# Substitutions in a minibinder for a Pseudothermotoga MarR regulator

The target is a MarR family transcriptional regulator from Pseudothermotoga.

Target sequence: MKAREIMNKLFLIQKIHFRLLRKKLENLLVHPGQIPILMILSKKEGITQRQIAEKLDLRPATIAIMLRRMEKANLIYRVQDAKDRRVQRVFLSERGRELIDQIRQQLQDSEQKAFENFSQEELTMLNNLLDKMLNNLKNQLGGYNYDKDFCIS

Starting minibinder: DDEEEELRATITMIKNNSQTFQLFARHNGDEALARRIRRKAAKLIEKAKEDAELAKVQFILFAGSL

Predicted structure:
């Protein structure tokens, strides 16, 4: 019965971890849908509203509403295209850049806090025990080659 | 190179976690949710090839809503 308890804990740890990550991101922004827009802009500013919509597979009207709200919150600003005045190009504000840094920091910190108060010896032992369990399950699936077929490289 | 390793790690993370969530949804009798999780994960895995960090964030936001 300890095995079932352990399996339940593994599932709960995973579910709670993702819920916590989402909650931490929501605390930074009112709407989590704004986070992907910021991430896109961090890689390439000056792209159009249509290009953002295409990258996110969202309707133009949805992106328009989101960008208007982000502009009011001073996360982005928009500039009319010099050649086609119907086109607006989107840029990060300074506050938007700071928020991206906070987002990245939150993602880095989450795993570390899950292991707070673990000694290095405890981490090594846990990793070895999890490897042992993983190998037992892999052997039931017919070995390592089956697992390799599921990895994308 | 670090970008290729990040891509592989992101795809593995999305694939493994989505399979767990799909299994849980099926055990609760929610086949529609299981299918939605599978489709979202597949789409994000493809998008990770263009931008792994974006796909990771999108998966976190999705999975954390489950």
């Amino acid at each position: 019965m300890k095995a079932r308890e352990i399996m339940n804990k593994l599932f709960l740890i995973q579910k709670i971890h993702f819920r916590l990550l989402r909650k931490k991101l929501e605390n930074l922004l009112v709407h989590p849908g704004q986070i992907p827009i910021l991430m896109i802009l961090s890689k390439k500013e000056g792209i159009t509203q249509r290009q953002i919509a295409e990258k996110l597979d969202l309707r133009p009207a949805t992106i328009a509403i989101m960008l208007r709200r982000m502009e009011k919150a001073n996360l982005i600003y928009r500039v009319q295209d010099a050649k086609d005045r119907r086109v607006q190009r989107v840029f990060l504000s300074e506050r938007g850049r700071e928020l991206i840094d906070q987002i990245r920091q939150q993602l880095q910190d989450s795993e570390q806090k899950a292991f707070e108060n673990f000694s290095q010896e405890e981490l090594t032992m846990l990793n070895n025990l999890l490897d042992k369990m993983l190998n037992n399950l892999k052997n039931q699936l017919g070995g390592y080659n089956y697992d390799k077929d599921f990895c994308i490289s | 190179d670090d970008e290729e390793e990040e891509l592989r790690a992101t795809i593995t993370m999305i694939k493994n976690n989505s399979q767990t969530f799909q299994l849980f949804a099926r055990h609760n009798g929610d086949e529609a949710l299981a299918r939605r999780i599978r489709r979202k994960a597949a789409k994000l895995i493809e998008k990770a090839k263009e931008d792994a960090e974006l796909a990771k964030v999108q998966f976190i936001l999705f999975a954390g809503s489950l």

All structures and outcomes here are computed predictions, not laboratory measurements.

## p.Thr20Tyr, p.Phe21Gln, p.Ile60Met and p.Leu61Lys

What do these substitutions mean for binding?

Result: greatly reduced predicted binding.

In the parent, the starting design, binder Thr20 and Phe21 lie against the target helix carrying Phe11 and Phe18. Binder Ile60 meets target Phe18 and Leu21, and Leu61 meets target Leu25, Pro32 and Pro36. The mutant cannot be placed reliably. Polar Gln21 and charged Lys61 plausibly suit these greasy surfaces poorly.

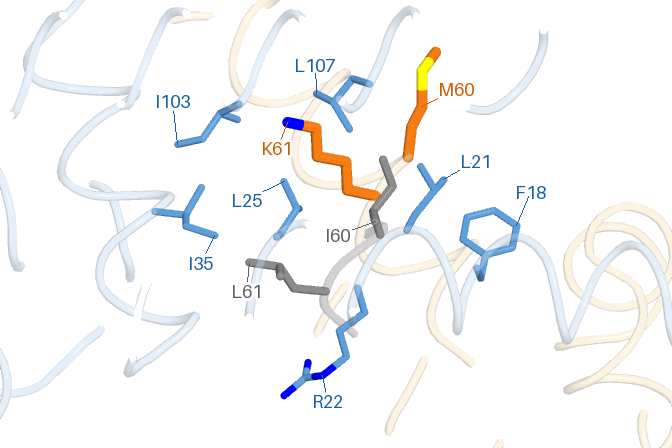
Binder p.Ile60Met and p.Leu61Lys overlaid on the parent's pose near target Phe18, Leu21 and Leu25, with old side chains gray, new ones orange and target residues blue. Dashes in these pictures mark polar contacts in a single prediction; only those that persist from model to model count as bonds in the text.

## p.Thr20Ala and p.Glu50Tyr

Is this mutant a better, worse or equivalent binder?

Result: a better binder in the prediction, and the new parent.

Binder Ala20 only grazes target Gln14, where threonine touched both Gln14 and Phe11, but binder Asn17 gains a backbone hydrogen bond to Gln14. Small, helix-friendly alanine may let the first helix settle better. Binder position 50 makes no lasting contact with either side chain.

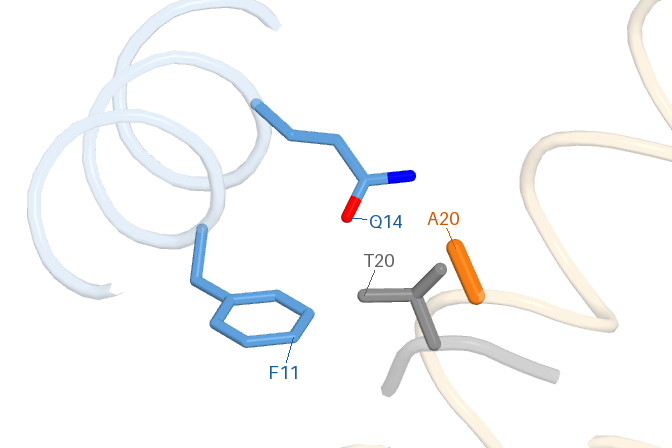
Binder p.Thr20Ala beside target Phe11 and Gln14.

## p.Lys15Gln, p.Asn17Ser, p.Leu61Lys and p.Ala63Lys

In short, what effect should these substitutions have?

Result: they are expected to diminish binding sharply.

The parent's Lys15 hydrogen-bonds to the backbone of target Lys148, its Asn17 bonds to target Gln14, and its Ala63 rests on target Phe18. No dependable pose emerges. Serine may be too short to replace Asn17, while lysines at 61 and 63 bring charge to nonpolar contacts.

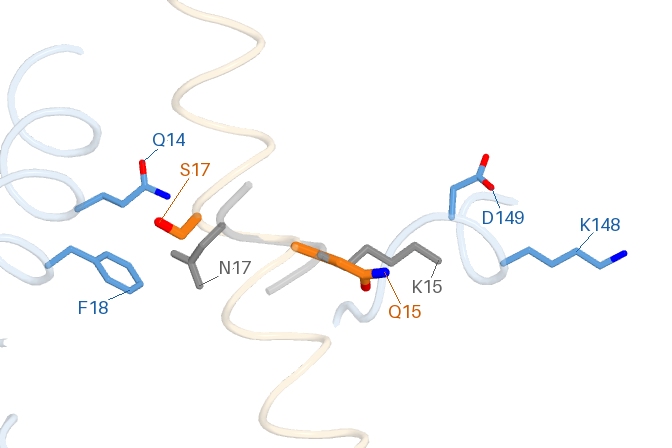
Binder p.Asn17Ser and p.Lys15Gln overlaid on the parent's pose, with target Gln14, Phe18, Lys148 and Asp149.

## p.Asn17Ile, p.Ala20Tyr, p.Phe24Glu and p.Gly64Ile

Gain, loss or no change?

Result: a large predicted loss.

The mutant's position on the target is uncertain. Isoleucine lacks the amide that binder Asn17 offers target Gln14, and glutamate replaces the ring that binder Phe24 sets against target Phe11. Tyr20 and Ile64 may also crowd the interface, since the parent's Ala20 and Gly64 already brush the target.

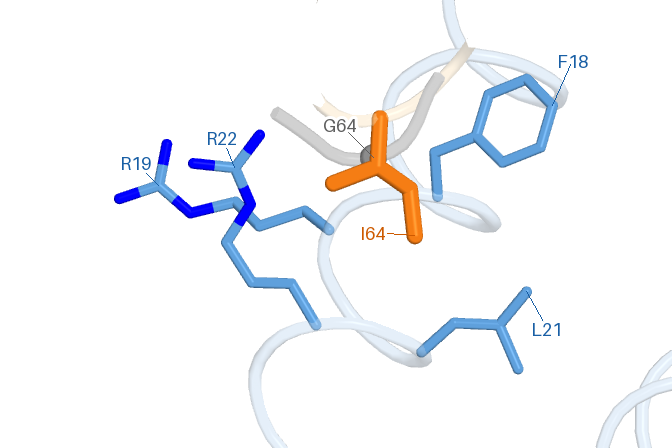
Binder p.Gly64Ile near target Phe18, Arg19, Leu21 and Arg22.

## p.Asp51Glu and p.Leu61Phe

How does this pair affect binding?

Result: predicted binding is greatly reduced.

In the parent, loop residue Asp51 just reaches target Lys43, and Leu61 fits against target Pro32 and Pro36. Both substitutions keep the chemistry but add size. That may disturb the fit, though with no reliable pose the cause stays open.

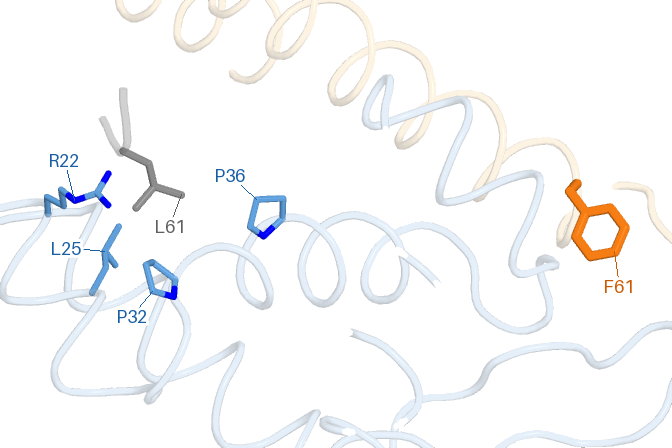
Binder p.Leu61Phe overlaid on the parent's pose, with target Arg22, Leu25, Pro32 and Pro36.

## p.Asp51Asn and p.Leu54Val

Better binder, worse binder or equivalent?

Result: a better predicted binder, which becomes the parent.

Binder residue 54 trades target Pro36 for Met39 while keeping Ile40, and neutral Asn51 lightly touches target Met39, Ile40 and Lys43. Along the binder's third helix, Val57 now meets target Pro36, Ile60 reaches Leu107 and Leu61 shifts from Pro36 to Leu25. This repacking seems to outweigh the lost salt bridge between binder Glu53 and target Lys43.

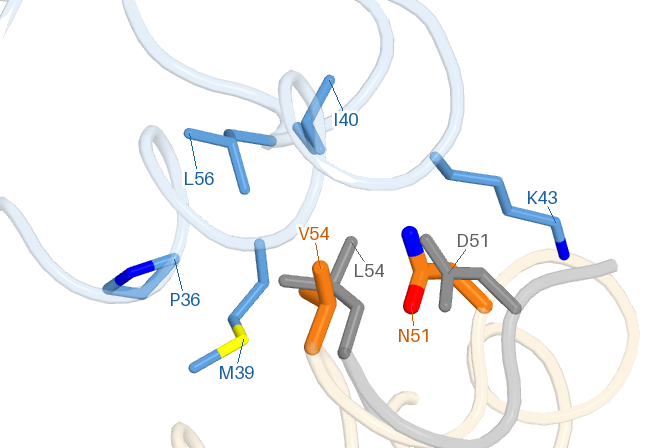
Binder p.Leu54Val and p.Asp51Asn beside target Pro36, Met39, Ile40 and Lys43.

## p.Thr12Ser and p.Lys56Leu

What is the expected effect on binding?

Result: it is expected to fall steeply.

Binder residue 12 has no persistent target contact before or after, and residue 56 merely skims target Leu107 in both. Yet target Gln14 loses its backbone hydrogen bond with binder Asn17 and its contact with binder Phe21. The effect looks indirect, perhaps a shift of the first helix.

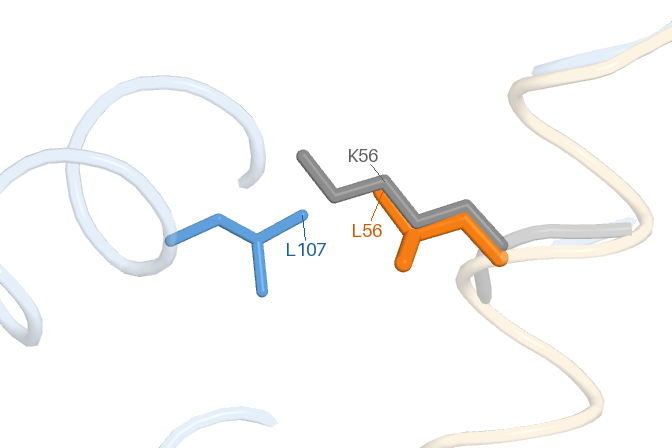
Binder p.Lys56Leu beside target Leu107.

## p.Ile11Arg, p.Lys15Arg, p.Phe24Tyr and p.Val57Ala

Do these bring a gain, a loss or no change?

Result: a large computed loss.

Binder Val57 sits against target Ile35 and Pro36, whereas alanine scarcely reaches Ile35, probably leaving a hydrophobic gap. Binder Arg11 finds no steady partner, residue 15 moves from target Phe150 to Cys151, and Tyr24 stays on target Phe11. Binder Phe21 gains Phe11 but leaves target Gln14, which also loses its backbone bond with Asn17.

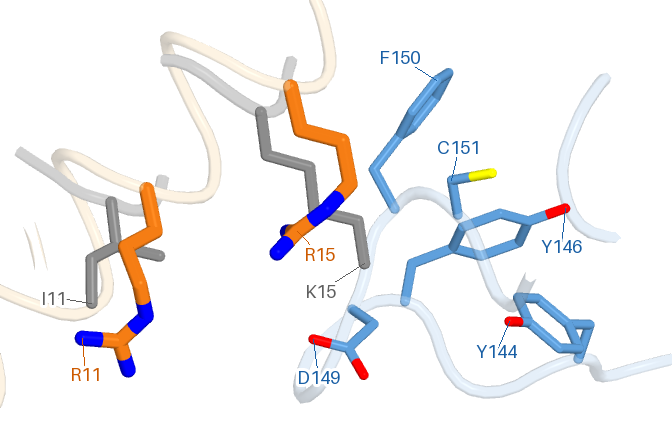
Binder p.Lys15Arg and p.Ile11Arg near target Tyr146, Asp149, Phe150 and Cys151.

## p.Phe24His and p.Val57Ile

What is the consequence for binding?

Result: much weaker predicted binding.

No trustworthy pose is found. At binder position 57, isoleucine keeps valine's hydrophobic character beside target Ile35 and Pro36. Histidine is a smaller, more polar partner for target Phe11 than binder Phe24, making it the likelier culprit.

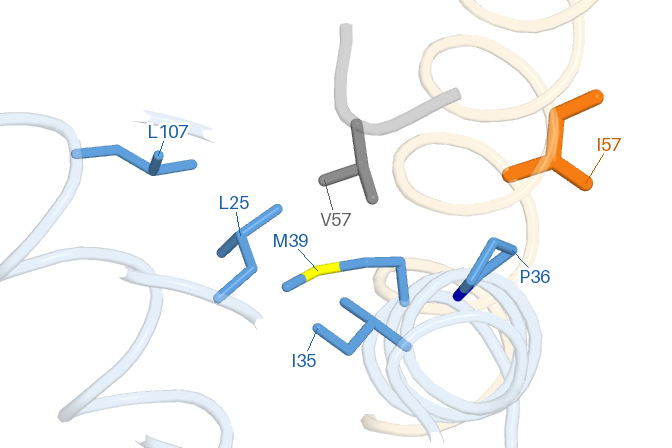
Binder p.Val57Ile overlaid on the parent's pose, with target Leu25, Ile35 and Pro36.

## p.Lys15Arg and p.Tyr50Glu

Is this mutant better, worse or equivalent?

Result: about equivalent in predicted binding, so the parent stays.

The parent's Lys15 touches target Phe150, and its Tyr50 has by now picked up a backbone hydrogen bond with target Lys43. Neither replacement holds a steady contact, which suggests that these interactions contribute little.

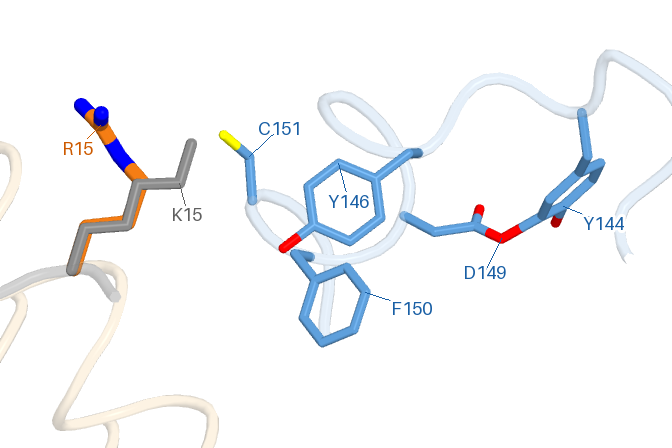
Binder p.Lys15Arg near target Asp149, Phe150 and Cys151.

## p.Ile11Val, p.Tyr50Glu, p.Asn51Met and p.Ala63Ile

Briefly, what should we expect?

Result: binding is expected to diminish greatly.

The mutant has no convincing placement. Binder Ile11 has no steady contact to lose, and Glu50 was tolerated in the previous mutant. Suspicion falls on Met51, which removes a polar loop residue near target Lys43, and Ile63, which adds bulk where alanine already touches target Phe18.

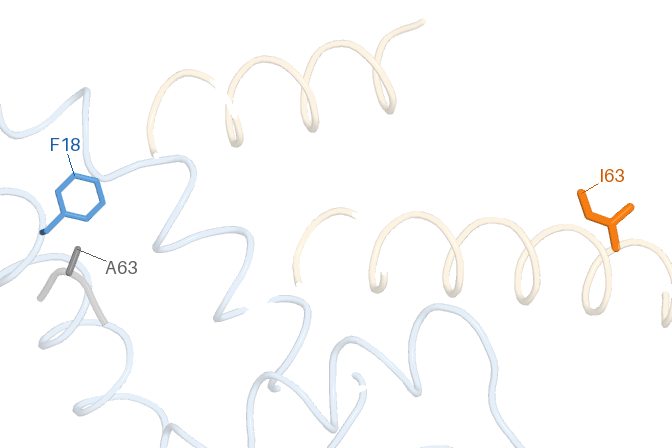
Binder p.Ala63Ile overlaid on the parent's pose beside target Phe18.

## p.Asn17Leu, p.Phe21His, p.Val57Glu and p.Gly64Leu

Is the change a gain, a loss or neither?

Result: a heavy predicted loss.

The pose is unresolved, and each substitution could contribute. Binder Leu17 has no side-chain hydrogen bond for target Gln14, and His21 is a more polar neighbour for target Phe18. Glu57 puts charge against target Ile35 and Pro36, while Leu64 may clash near target Arg19 and Arg22.

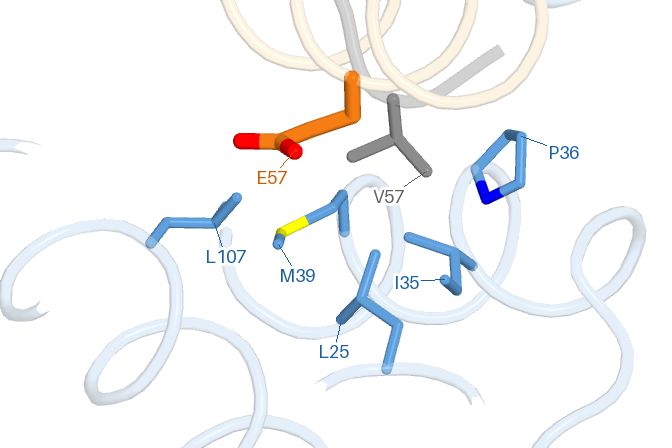
Binder p.Val57Glu among target Leu25, Ile35, Pro36 and Met39.

## p.Thr12Val and p.Ile60Val

How does binding respond?

Result: predicted binding is strongly reduced.

Binder Val60 keeps target Phe18 and Leu21 but falls short of Leu107. Binder Val57 loses target Pro36, and target Gln14 again loses Phe21 and the Asn17 backbone bond, although binder Ser65 moves onto target Arg22. The shorter Val60 may underfill its site, but Val12, still without target contacts, could act indirectly.

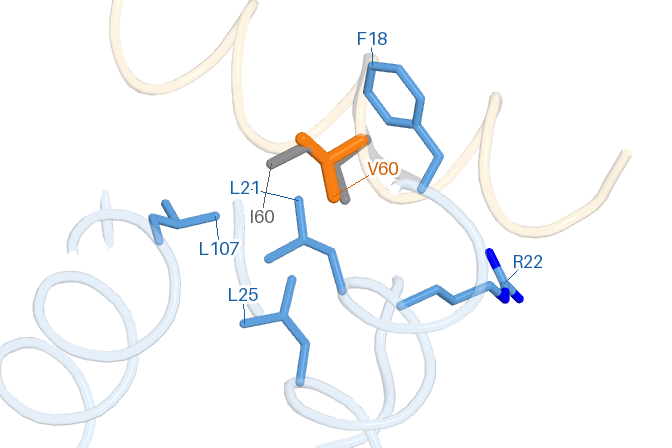
Binder p.Ile60Val with target Phe18, Leu21 and Leu107.

## p.Phe21Glu, p.Glu53Leu, p.Val54Phe and p.Leu66Gln

Do these make a better, worse or equivalent binder?

Result: a far worse binder, as modelled.

No reliable complex emerges. Binder Glu21 brings charge to target Phe18, Leu53 cannot keep glutamate's salt bridge with target Arg104, and Phe54 may be too large beside target Met39 and Ile40. Binder Leu66 bonds to target Arg19 through the backbone, so its replacement is harder to judge.

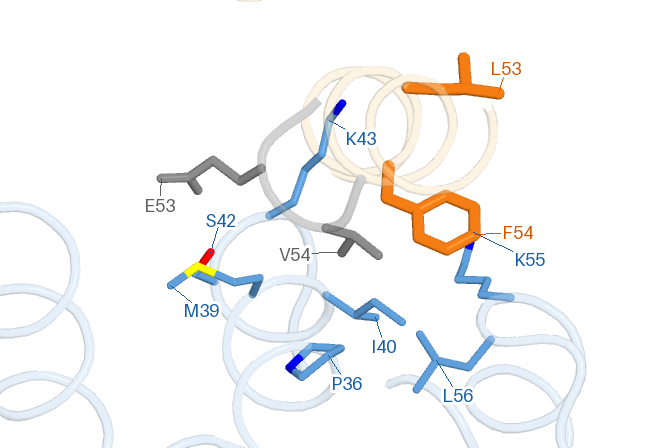
Binder p.Val54Phe and p.Glu53Leu overlaid on the parent's pose, with target Met39, Ile40 and Lys43.

## p.Glu53Asp and p.Leu61Phe

What effect is this pair likely to have?

Result: it is expected to diminish binding.

The shorter binder Asp53 keeps target Met39 but switches its salt bridge from target Arg104 to Lys43. Binder Phe61 retains leucine's contacts and adds packing with target Arg22 and Ile35, while binder Gln58 loses target Pro36. The ring can evidently fit, but may displace its helix.

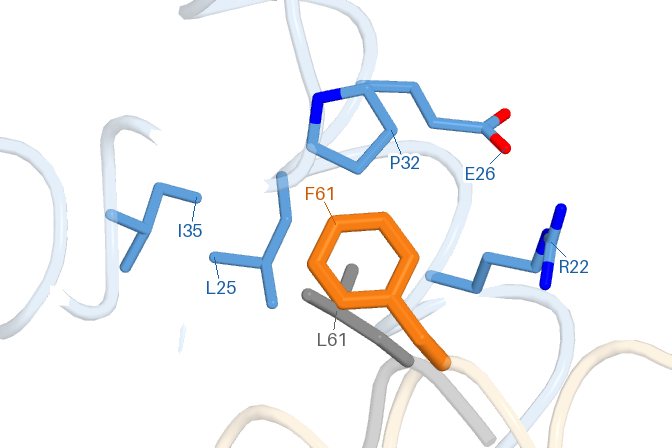
Binder p.Leu61Phe among target Arg22, Leu25, Pro32 and Ile35.

## p.Asp1Ser, p.Lys15Arg, p.Val57Ile and p.Ser65Lys

Gain, loss or no change?

Result: a predicted gain, and this mutant becomes the parent.

Binder Ile57 keeps target Ile35 and Pro36 and extends to Leu25, plausibly filling the site better. That also points to His24 in the earlier Ile57 mutant's loss. Binder Arg15 keeps target Phe150 and adds a hydrogen bond to the Asp149 backbone, though it brought no gain in earlier combinations. Binder Lys65 lies more closely along target Arg22 than serine did, despite their like charges, and residue 1 remains without contacts. No single substitution can claim the credit.

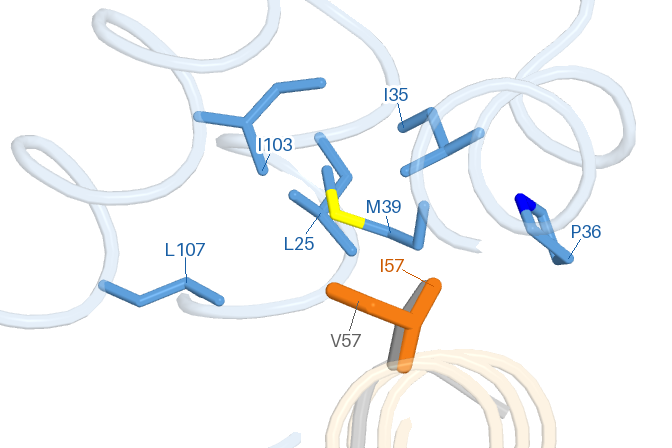
Binder p.Val57Ile with target Leu25, Ile35 and Pro36.

## p.Thr12Ser and p.Phe24His

What do these two mean for binding?

Result: greatly reduced predicted binding.

The mutant cannot be positioned with confidence. Histidine again replaces binder Phe24 against target Phe11, and serine again replaces Thr12, which has no steady target contact. Both appeared in earlier large losses, so either could be responsible.

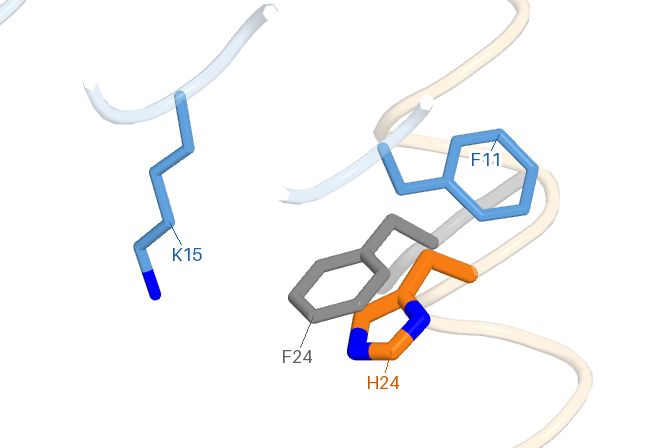
Binder p.Phe24His overlaid on the parent's pose, with target Phe11 and Lys15.

## The final design and what the target wants

The best design carries p.Asp1Ser, p.Lys15Arg, p.Thr20Ala, p.Glu50Tyr, p.Asp51Asn, p.Leu54Val, p.Val57Ile and p.Ser65Lys. It is predicted to bind far better than the start, with a confidently modelled interface.

Final sequence: SDEEEELRATITMIRNNSQAFQLFARHNGDEALARRIRRKAAKLIEKAKYNAEVAKIQFILFAGKL

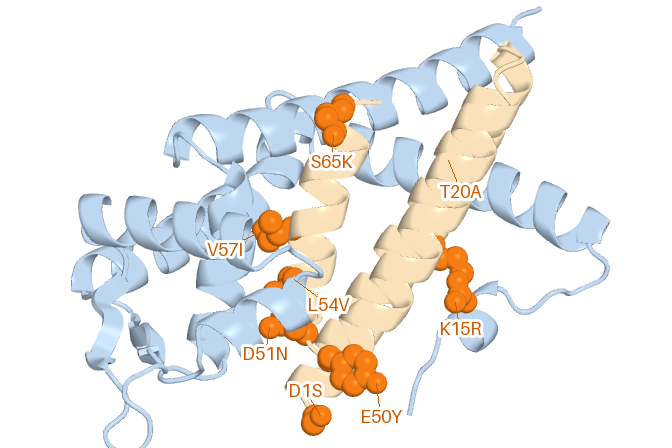
The final complex, with the target pale blue, the binder pale orange and side chains that differ from the start as orange spheres.

The predictions favor closely fitted aliphatic side chains on the binder's third helix: Val54 against target Met39 and Ile40, Ile57 against Leu25, Ile35 and Pro36, Ile60 against Phe18, Leu21 and Leu107, and Leu61 against Leu25 and Pro32. On the first helix, they favor phenylalanines at 21 and 24 for target Phe18 and Phe11, and Asn17 to hydrogen-bond with target Gln14. Binder Glu53 supplies a salt bridge to target Arg104.

They also favor small residues at binder positions 20, 63 and 64, and keeping Thr12, although contacts do not explain its role. Because substitutions always came in groups, these preferences are inferences. The changes to avoid appear to be charge or polarity at the hydrophobic contacts, side chains shorter than valine at 57 or isoleucine at 60, and aromatic bulk at 20, 54 or 61.